# A nanobody against 6-carboxy-5,6,7,8-tetrahydropterin synthase

The target was bacterial 6-carboxy-5,6,7,8-tetrahydropterin synthase: MYRIAKEFAFSASHNLTDLPEGHPCKRVHGHNYVVTLELASEELDDTGFIVDVKELNALRDWIDDTLDHRHLNEVFDHPNVTTEWLCKVIFDWCKARWCQTSAVKIQETPKIWAEYRP

The starting nanobody, numbered sequentially along its chain, was: QVQLVESGGGLVQPGGSLRLSCAASGFDFSEYSMYWVRQPPGKGLEWVSGILAKDDFAIYADSVEGRFTIIRDNDKKMVYLQMTSLKTEDTAVYYCAKGSRDRRGRGRKYEGQGTQVTVSS

Modelled complex:
Amino acid sequence: MYRIAKEFAFSASHNLTDLPEGHPCKRVHGHNYVVTLELASEELDDTGFIVDVKELNALRDWIDDTLDHRHLNEVFDHPNVTTEWLCKVIFDWCKARWCQTSAVKIQETPKIWAEYRP
Amino acid sequence: QVQLVESGGGLVQPGGSLRLSCAASGFDFSEYSMYWVRQPPGKGLEWVSGILAKDDFAIYADSVEGRFTIIRDNDKKMVYLQMTSLKTEDTAVYYCAKGSRDRRGRGRKYEGQGTQVTVSS
Repeated sequence: MYRIAKEFAFSASHNLTDLPEGHPCKRVHGHNYVVTLELASEELDDTGFIVDVKELNALRDWIDDTLDHRHLNEVFDHPNVTTEWLCKVIFDWCKARWCQTSAVKIQETPKIWAEYRP
Repeated sequence: QVQLVESGGGLVQPGGSLRLSCAASGFDFSEYSMYWVRQPPGKGLEWVSGILAKDDFAIYADSVEGRFTIIRDNDKKMVYLQMTSLKTEDTAVYYCAKGSRDRRGRGRKYEGQGTQVTVSS
């Protein structure tokens, strides 16, 4: 099994509106997110790649246009934009474009991360 | 002014199908993400599905993924929700919603009365 991973970064705000009154995460707050896309394959293509890494720039462009410097609750019209939820959103976006997509990990701080791996 | 008119609801048996429609006017439709939310009896609003403006990327709540399909037609300014394998838990008033580009101020506004979906034996 061959695997590659690429990191992407963005900054955004959110709040978790369904939490109890007084919970800190119910207030609007921001993170510097690091997204790690993992691709895996049993086989390489004719040039020795799982996917040409330049193709992954499409995810960077989407992140820059859709997520970066935005309020995520408004981007998705969703009350609970948790890091775990966002992992699956980005995974599904990638899987539709690269069938080799195997996982998406998102760090909301250097020590806290979530991952979606089906 | 922004108008969103939902239609296509009705009474169906579990396992049935319905297609909801949302006619939009009063804004630059193709520039906005569009969403379906629902209000089950006696409960608050639940997010169901969204379709982003940029590349028509569709996102679904876990409870409906694989059963519902959101579809956007920019030429007709329509959003659809194709529902299959309906369950009693899907009973709700369904509302179409326009995404906010950057500021709607406070709260979300829905421009129609919604459309009732009732799934019952």

All structures and binding changes described here were predicted by computation, and none was measured.

## The binder's loops and framework

The first variant combined D55V and R108Y. Binder D55, in CDR2, had only grazed target W62, W93 and R97, while framework R108 had formed a salt bridge with target D77. The predicted effect on binding, judged against the starting design, was a large reduction. No reliable pose emerged. Losing the charge pair with D77 was a plausible cause, although the two replacements could not be separated.

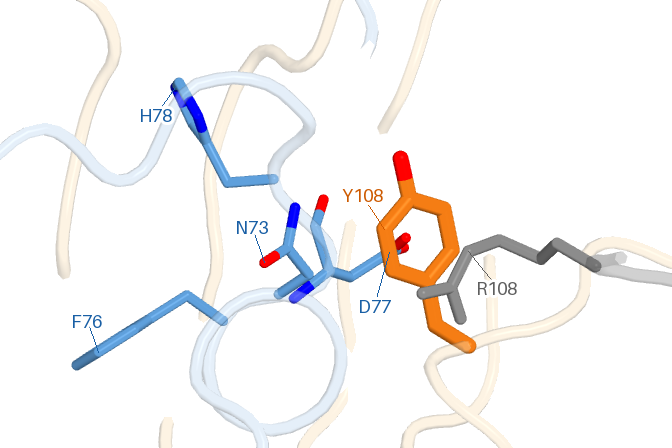
R108Y is shown beside target N73, F76, D77 and H78, with the old side chain gray, the new one orange and target residues blue. Here and below, any dashes link polar atoms that lie close in one sampled model; the text goes by what most predictions agree on, which may be fewer bonds.

L52W and S100H enlarged a CDR2 leucine that lay against target W62 and a CDR3 serine that skimmed target E74. Predicted affinity fell steeply relative to the current lead, still the starting design. The binder could not be placed with confidence, perhaps because one of the larger rings did not fit.

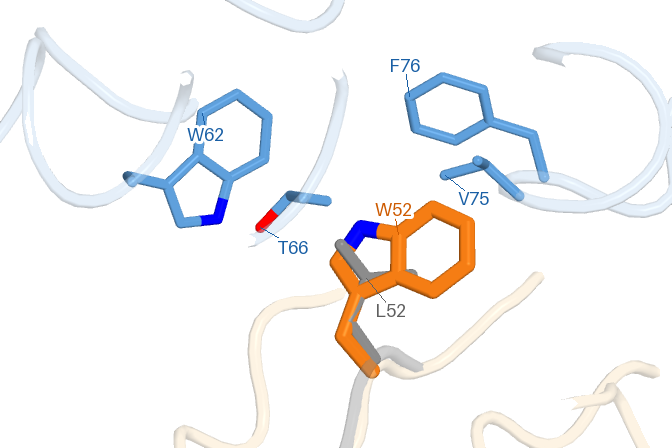
L52W is shown with target W62, T66, V75 and F76.

E31K and S33A altered two CDR1 residues that had no persistent contact with the target. When they were made, modelled recognition deteriorated. Binder K31 remained out of contact and A33 merely brushed target V75, so the contacts did not explain the loss.

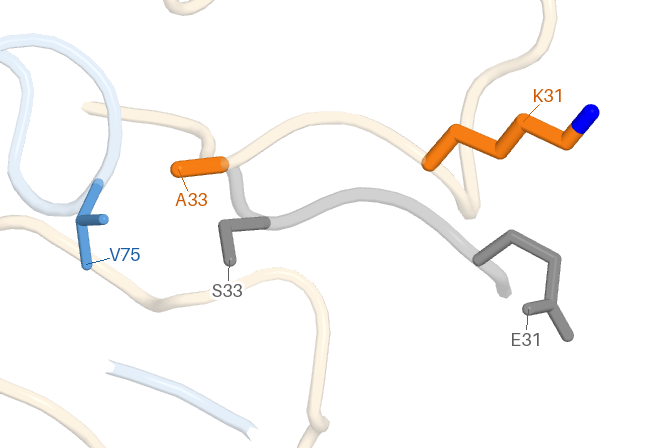
S33A and E31K are shown with target V75.

F57Y added a hydroxyl to a CDR2 ring that rested against target W62, V89, D92 and W93, and R103K changed a CDR3 residue at the fringe of target E74. The binder's predicted hold loosened greatly, and no dependable pose was found. The mostly nonpolar surroundings of the ring may have left little room for a polar group, though R103K could also have contributed.

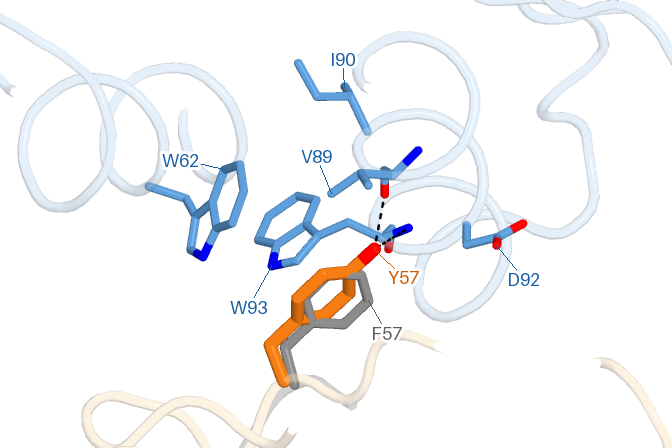
F57Y is shown among target W62, V89, I90, D92 and W93.

## Binder position 35 and the target segment from V75 to D77

Y35F came with D55T. Binder Y35, in CDR1, had hydrogen-bonded to the backbone of target V75 and leaned on F76 and D77, whereas binder D55 had made only its glancing contacts. With these replacements, computed binding appeared diminished. F35 kept the packing but lost the hydrogen bond, and T55 had no lasting contact. Binder K109 gained a salt bridge with target D77, while binder F57 left target D92. The missing hydroxyl was one likely cost.

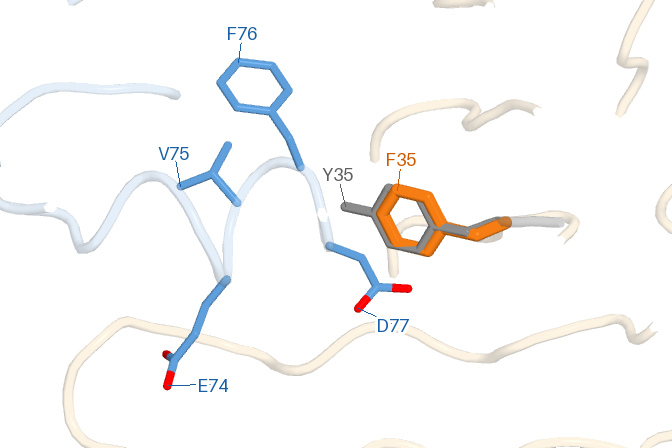
Y35F is shown beside target E74, V75, F76 and D77.

Y35L and D55R replaced the same two residues, removing the ring that lay on target F76 and reversing the charge near target R97. By prediction, this was a heavy loss for binding. No credible pose remained. Leucine could not supply the tyrosine's hydrogen bond, and arginine may have been repelled by R97.

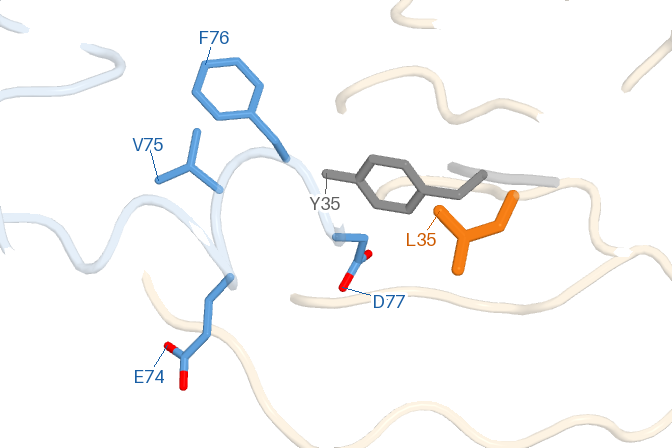
Y35L is shown against the target segment from E74 to D77.

Y35T, made alone, put a short side chain in place of the tyrosine that reached target V75, F76 and D77. The predicted effect on binding was an improvement, and the variant became the current lead. T35 both packed against and hydrogen-bonded to D77. The pose shifted, bringing binder L52 onto target V75 and binder R103 onto target T17, while binder W47 left target W85. A small hydroxyl-bearing residue seemed to suit D77, offering a bond that neither phenylalanine nor leucine could make.

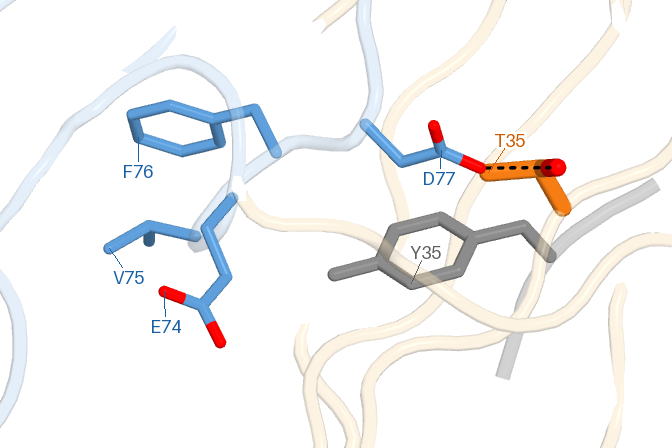
Y35T is shown with target E74, V75, F76 and D77.

## Around target E74 and D77

R103H exchanged the CDR3 arginine that now lay against target T17. Predicted affinity stayed about level, and the replacement was not kept. H103 settled against target H78 and P79 instead, apparently trading one peripheral contact for others of similar worth.

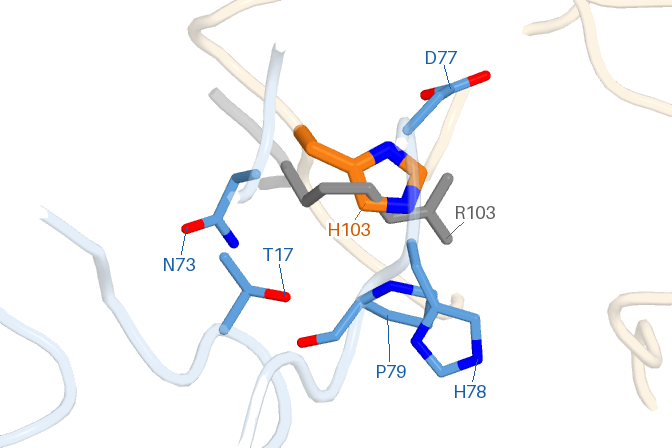
R103H is shown with target T17, N73, D77, H78 and P79.

R101A trimmed a CDR3 arginine that rested on target E74, and K109R changed a framework lysine that had no stable contact. Modelled recognition improved, and both replacements passed into the current lead. A101 made no lasting contact, but R109 packed against target D77 and formed a salt bridge with it. The pose shifted again, parting binder L52 from target V75 and binder R103 from target T17. Arginine's longer reach and broad charged group probably suited the carboxylate, although R101A may have shared in the gain.

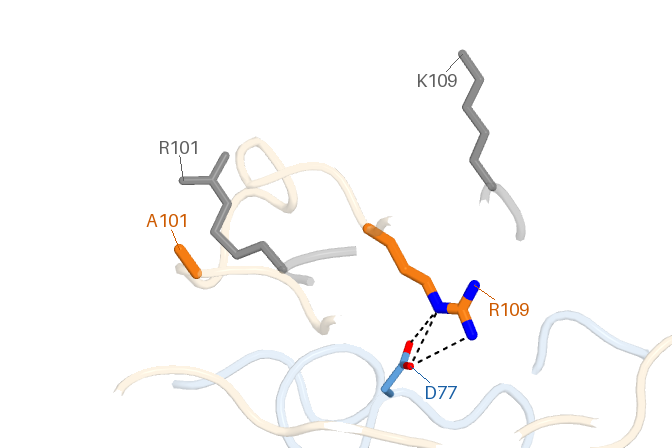
R101A and K109R are shown with target D77.

L52I and G99P changed a leucine now lying on target F76 and a CDR3 glycine that grazed target D77. The predicted hold was essentially unchanged, and neither was retained. I52 still met F76, and P99 packed against D77. Binder W47 gained a bond to the target F76 backbone and contact with W85 but left P79, and binder F57 left target V89. These gains and losses may have cancelled.

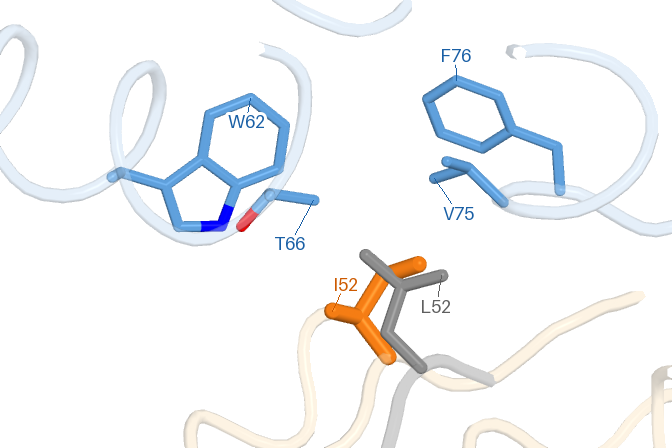
L52I is shown among target W62, T66, V75 and F76.

S33D and G105L altered two binder residues that lightly touched target E74, the serine also brushing V75. In their presence, computed binding appeared greatly diminished, with no trustworthy pose. An added carboxylate near the acidic E74 and D77 could have been repelled, or leucine could have disturbed a backbone that needed glycine.

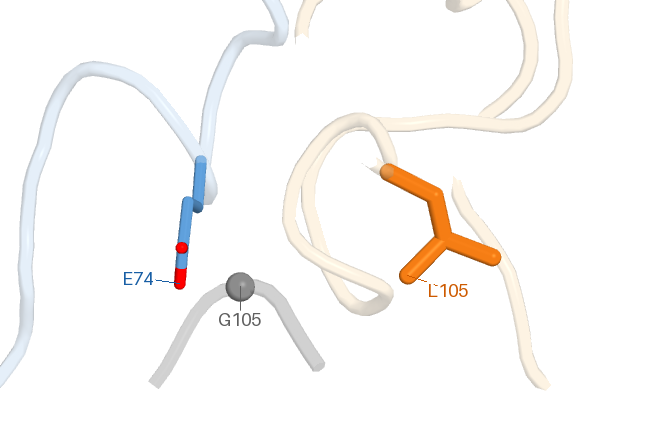
G105L is shown beside target E74.

G99H alone placed a ring where the binder's glycine had scarcely reached target D77. It amounted to a large predicted loss for binding. H99 packed against target E74 and D77, and binder S33 gained a hydrogen bond to the target V75 backbone, but binder R109 no longer packed against D77. Histidine may have crowded the arginine in a way that the more compact proline had not.

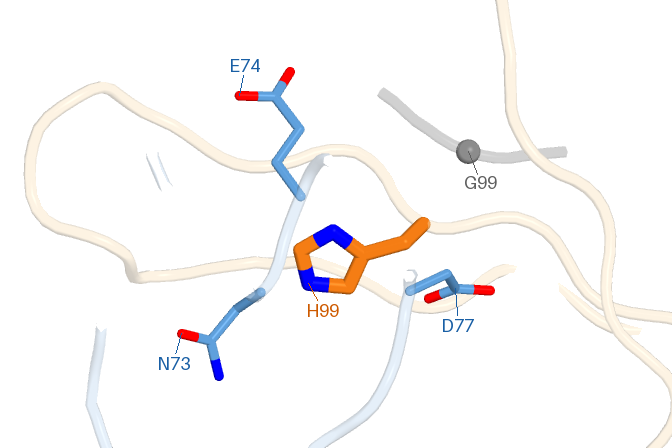
G99H is shown with target N73, E74 and D77.

S100Y enlarged the neighbouring binder serine, which had only skimmed target E74. Its predicted effect was about neutral, and the current lead stood. Y100 lay against E74, while binder R103 came up against the similarly charged target R70. That repulsion may have offset the added packing.

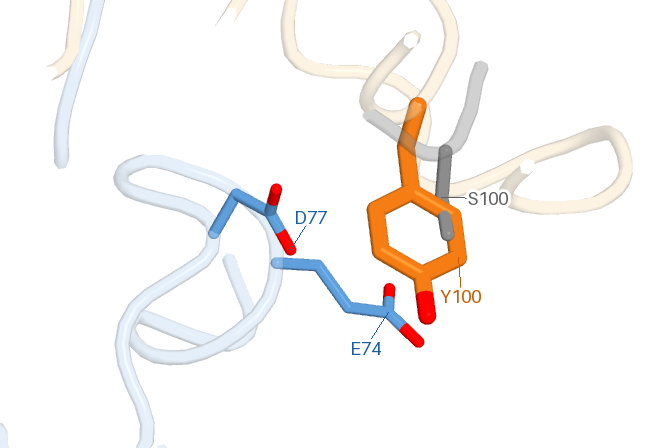
S100Y is shown beside target E74 and D77.

S33A returned together with R109K. Binder S33 had faint contact with target E74 and V75, and R109 held its salt bridge with target D77. Predicted affinity fell. A33 only brushed V75 and D77, and K109 had no persistent partner. The lost bridge was a likely cause, suggesting that positive charge alone was insufficient, although S33A had also appeared in an earlier loss.

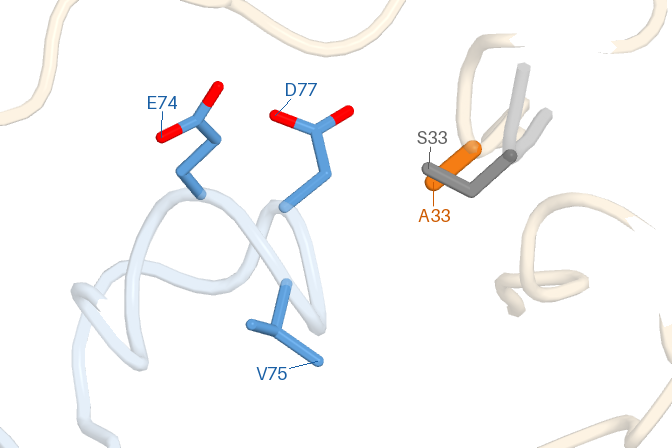
S33A is shown with target E74, V75 and D77.

R109F, on its own, replaced the arginine paired with target D77 by an uncharged ring. Modelled recognition deteriorated sharply, and the binder found no convincing pose. This variant isolated position 109 and supported the inference that its salt bridge anchored the current lead.

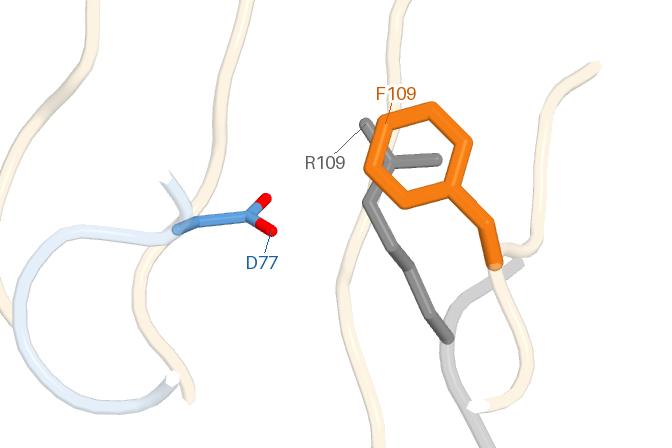
R109F is shown beside target D77.

R103Y and R109M removed two binder arginines, the first in marginal contact with target H69 and the second bridged to target D77. The predicted hold loosened greatly. Y103 nevertheless packed against target T17, D77, H78 and P79, hydrogen-bonding to the D77 side chain and the backbone of D77 and H78, and binder R108 formed a salt bridge with D77. However, M109 had no steady contact, and binder K54 approached the positive target R70. The new contacts apparently could not make up for losing R109.

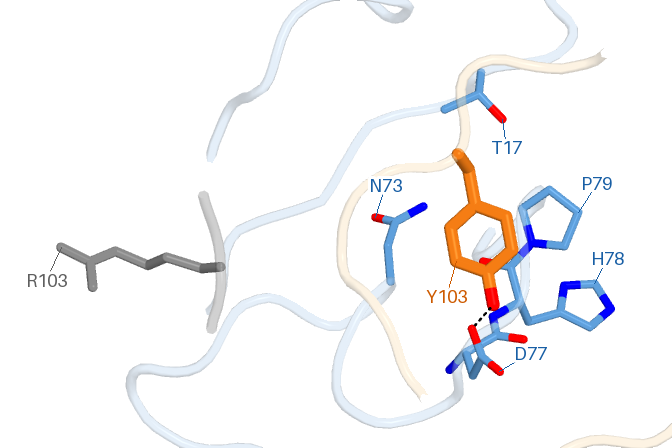
R103Y is shown among target T17, N73, D77, H78 and P79.

## CDR2 and the target helices

F57N was paired with D102E. Binder F57 had rested on target V89, D92 and W93, and D102, in CDR3, had just reached target E74. Computed binding appeared much diminished, and no pose could be assigned with confidence. A small amide probably could not cover the surface that the ring had buried, though the share of D102E was unknown.

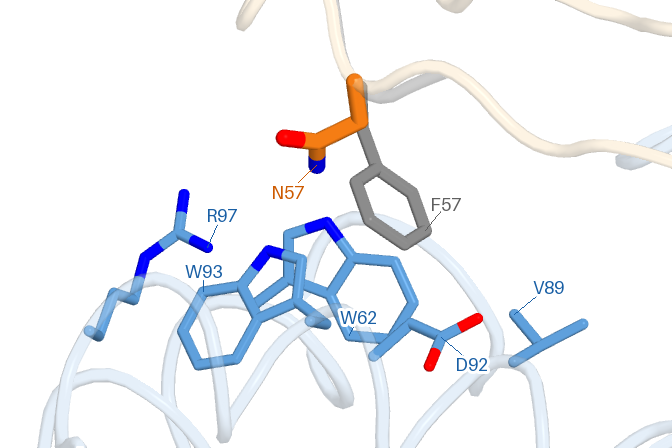
F57N is shown with target W62, V89, D92, W93 and R97.

S33N and K54I changed the serine that skirted target E74 and V75 and a CDR2 lysine without a regular partner. The pair was a predicted gain for binding and entered the current lead. N33 hydrogen-bonded to the target V75 backbone, and I54 packed against target D65. Binder L52 regained target W62, and binder W47 recovered its bond to the target F76 backbone and its contact with W85. In exchange, W47 left target P79 and binder F57 left target V89. Asparagine offered a hydrogen-bond donor that alanine and aspartate lacked, and isoleucine added nonpolar surface, so either could have helped.

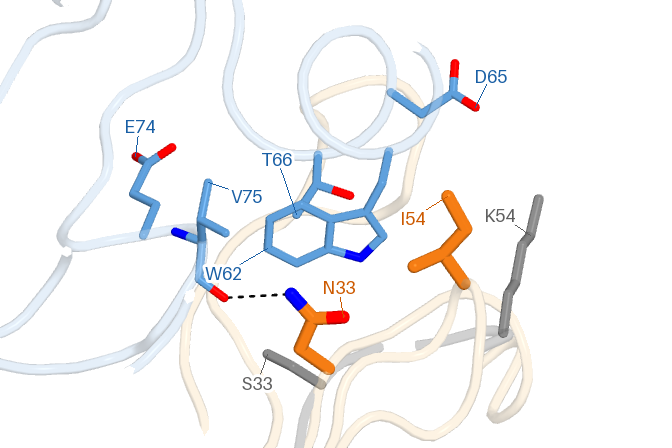
K54I and S33N are shown with target W62, D65, T66, E74 and V75.

D55T was then combined with S100N. In the current lead, binder D55 hydrogen-bonded to target W62 and W93 and formed a salt bridge with R97, while binder S100 still grazed target E74. Predicted affinity fell steeply. T55 only brushed the tryptophans, and N100 remained as marginal as the serine. The likelier cause was loss of the carboxylate, which could accept bonds from the indole rings while pairing with arginine.

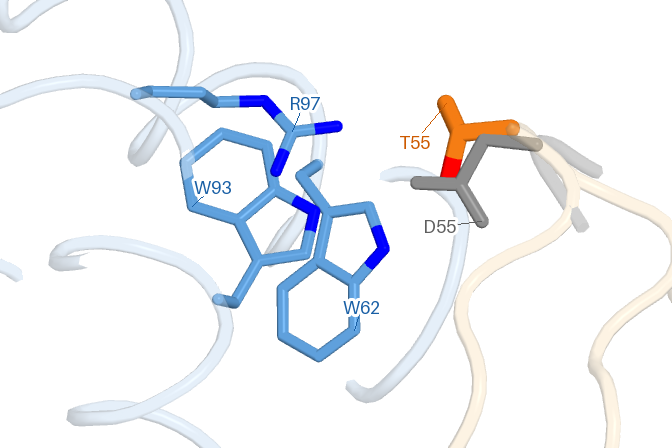
D55T is shown beside target W62, W93 and R97.

## The interface as a whole

The best design carried S33N, Y35T, K54I, R101A and K109R. It was predicted to bind far better than the starting nanobody, through a confidently modelled interface.

Its sequence was: QVQLVESGGGLVQPGGSLRLSCAASGFDFSEYNMTWVRQPPGKGLEWVSGILAIDDFAIYADSVEGRFTIIRDNDKKMVYLQMTSLKTEDTAVYYCAKGSADRRGRGRRYEGQGTQVTVSS

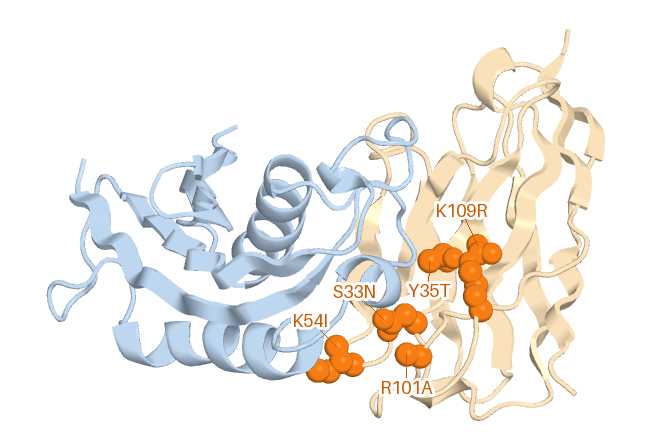
The whole final complex is shown with the target pale blue, the binder pale orange and the side chains that differ from the start as orange spheres.

The predictions favored a binder that met the target segment from V75 to D77 with well-placed polar groups. This meant arginine at binder position 109 for the salt bridge to D77, a small hydroxyl-bearing threonine at 35 for the same carboxylate, and tryptophan at 47 bonded to the target backbone. A neutral donor such as asparagine at 33 was also favored, though only tested alongside isoleucine at 54.

Against the target helices, the favored binder presented nonpolar side chains: L52 on target W62, I54 on D65, F57 on D92 and W93, and I59 on F76, W85 and V89. Binder D55 and E65 complemented these by pairing with target R97 and K88, respectively. Binder W47, I59 and E65 were never varied, so their roles rested on modelled contacts alone.

The predictions disfavored replacing binder R109 or putting histidine at 99. Variants that gave up F57 or D55, or carried a nonpolar residue at 35, tryptophan at 52, or alanine or aspartate at 33, also fared worse, although each had a second replacement. Extra packing from binder positions 100 and 103 brought no evident gain, and appeared to matter less than preserving the polar contacts around target D77.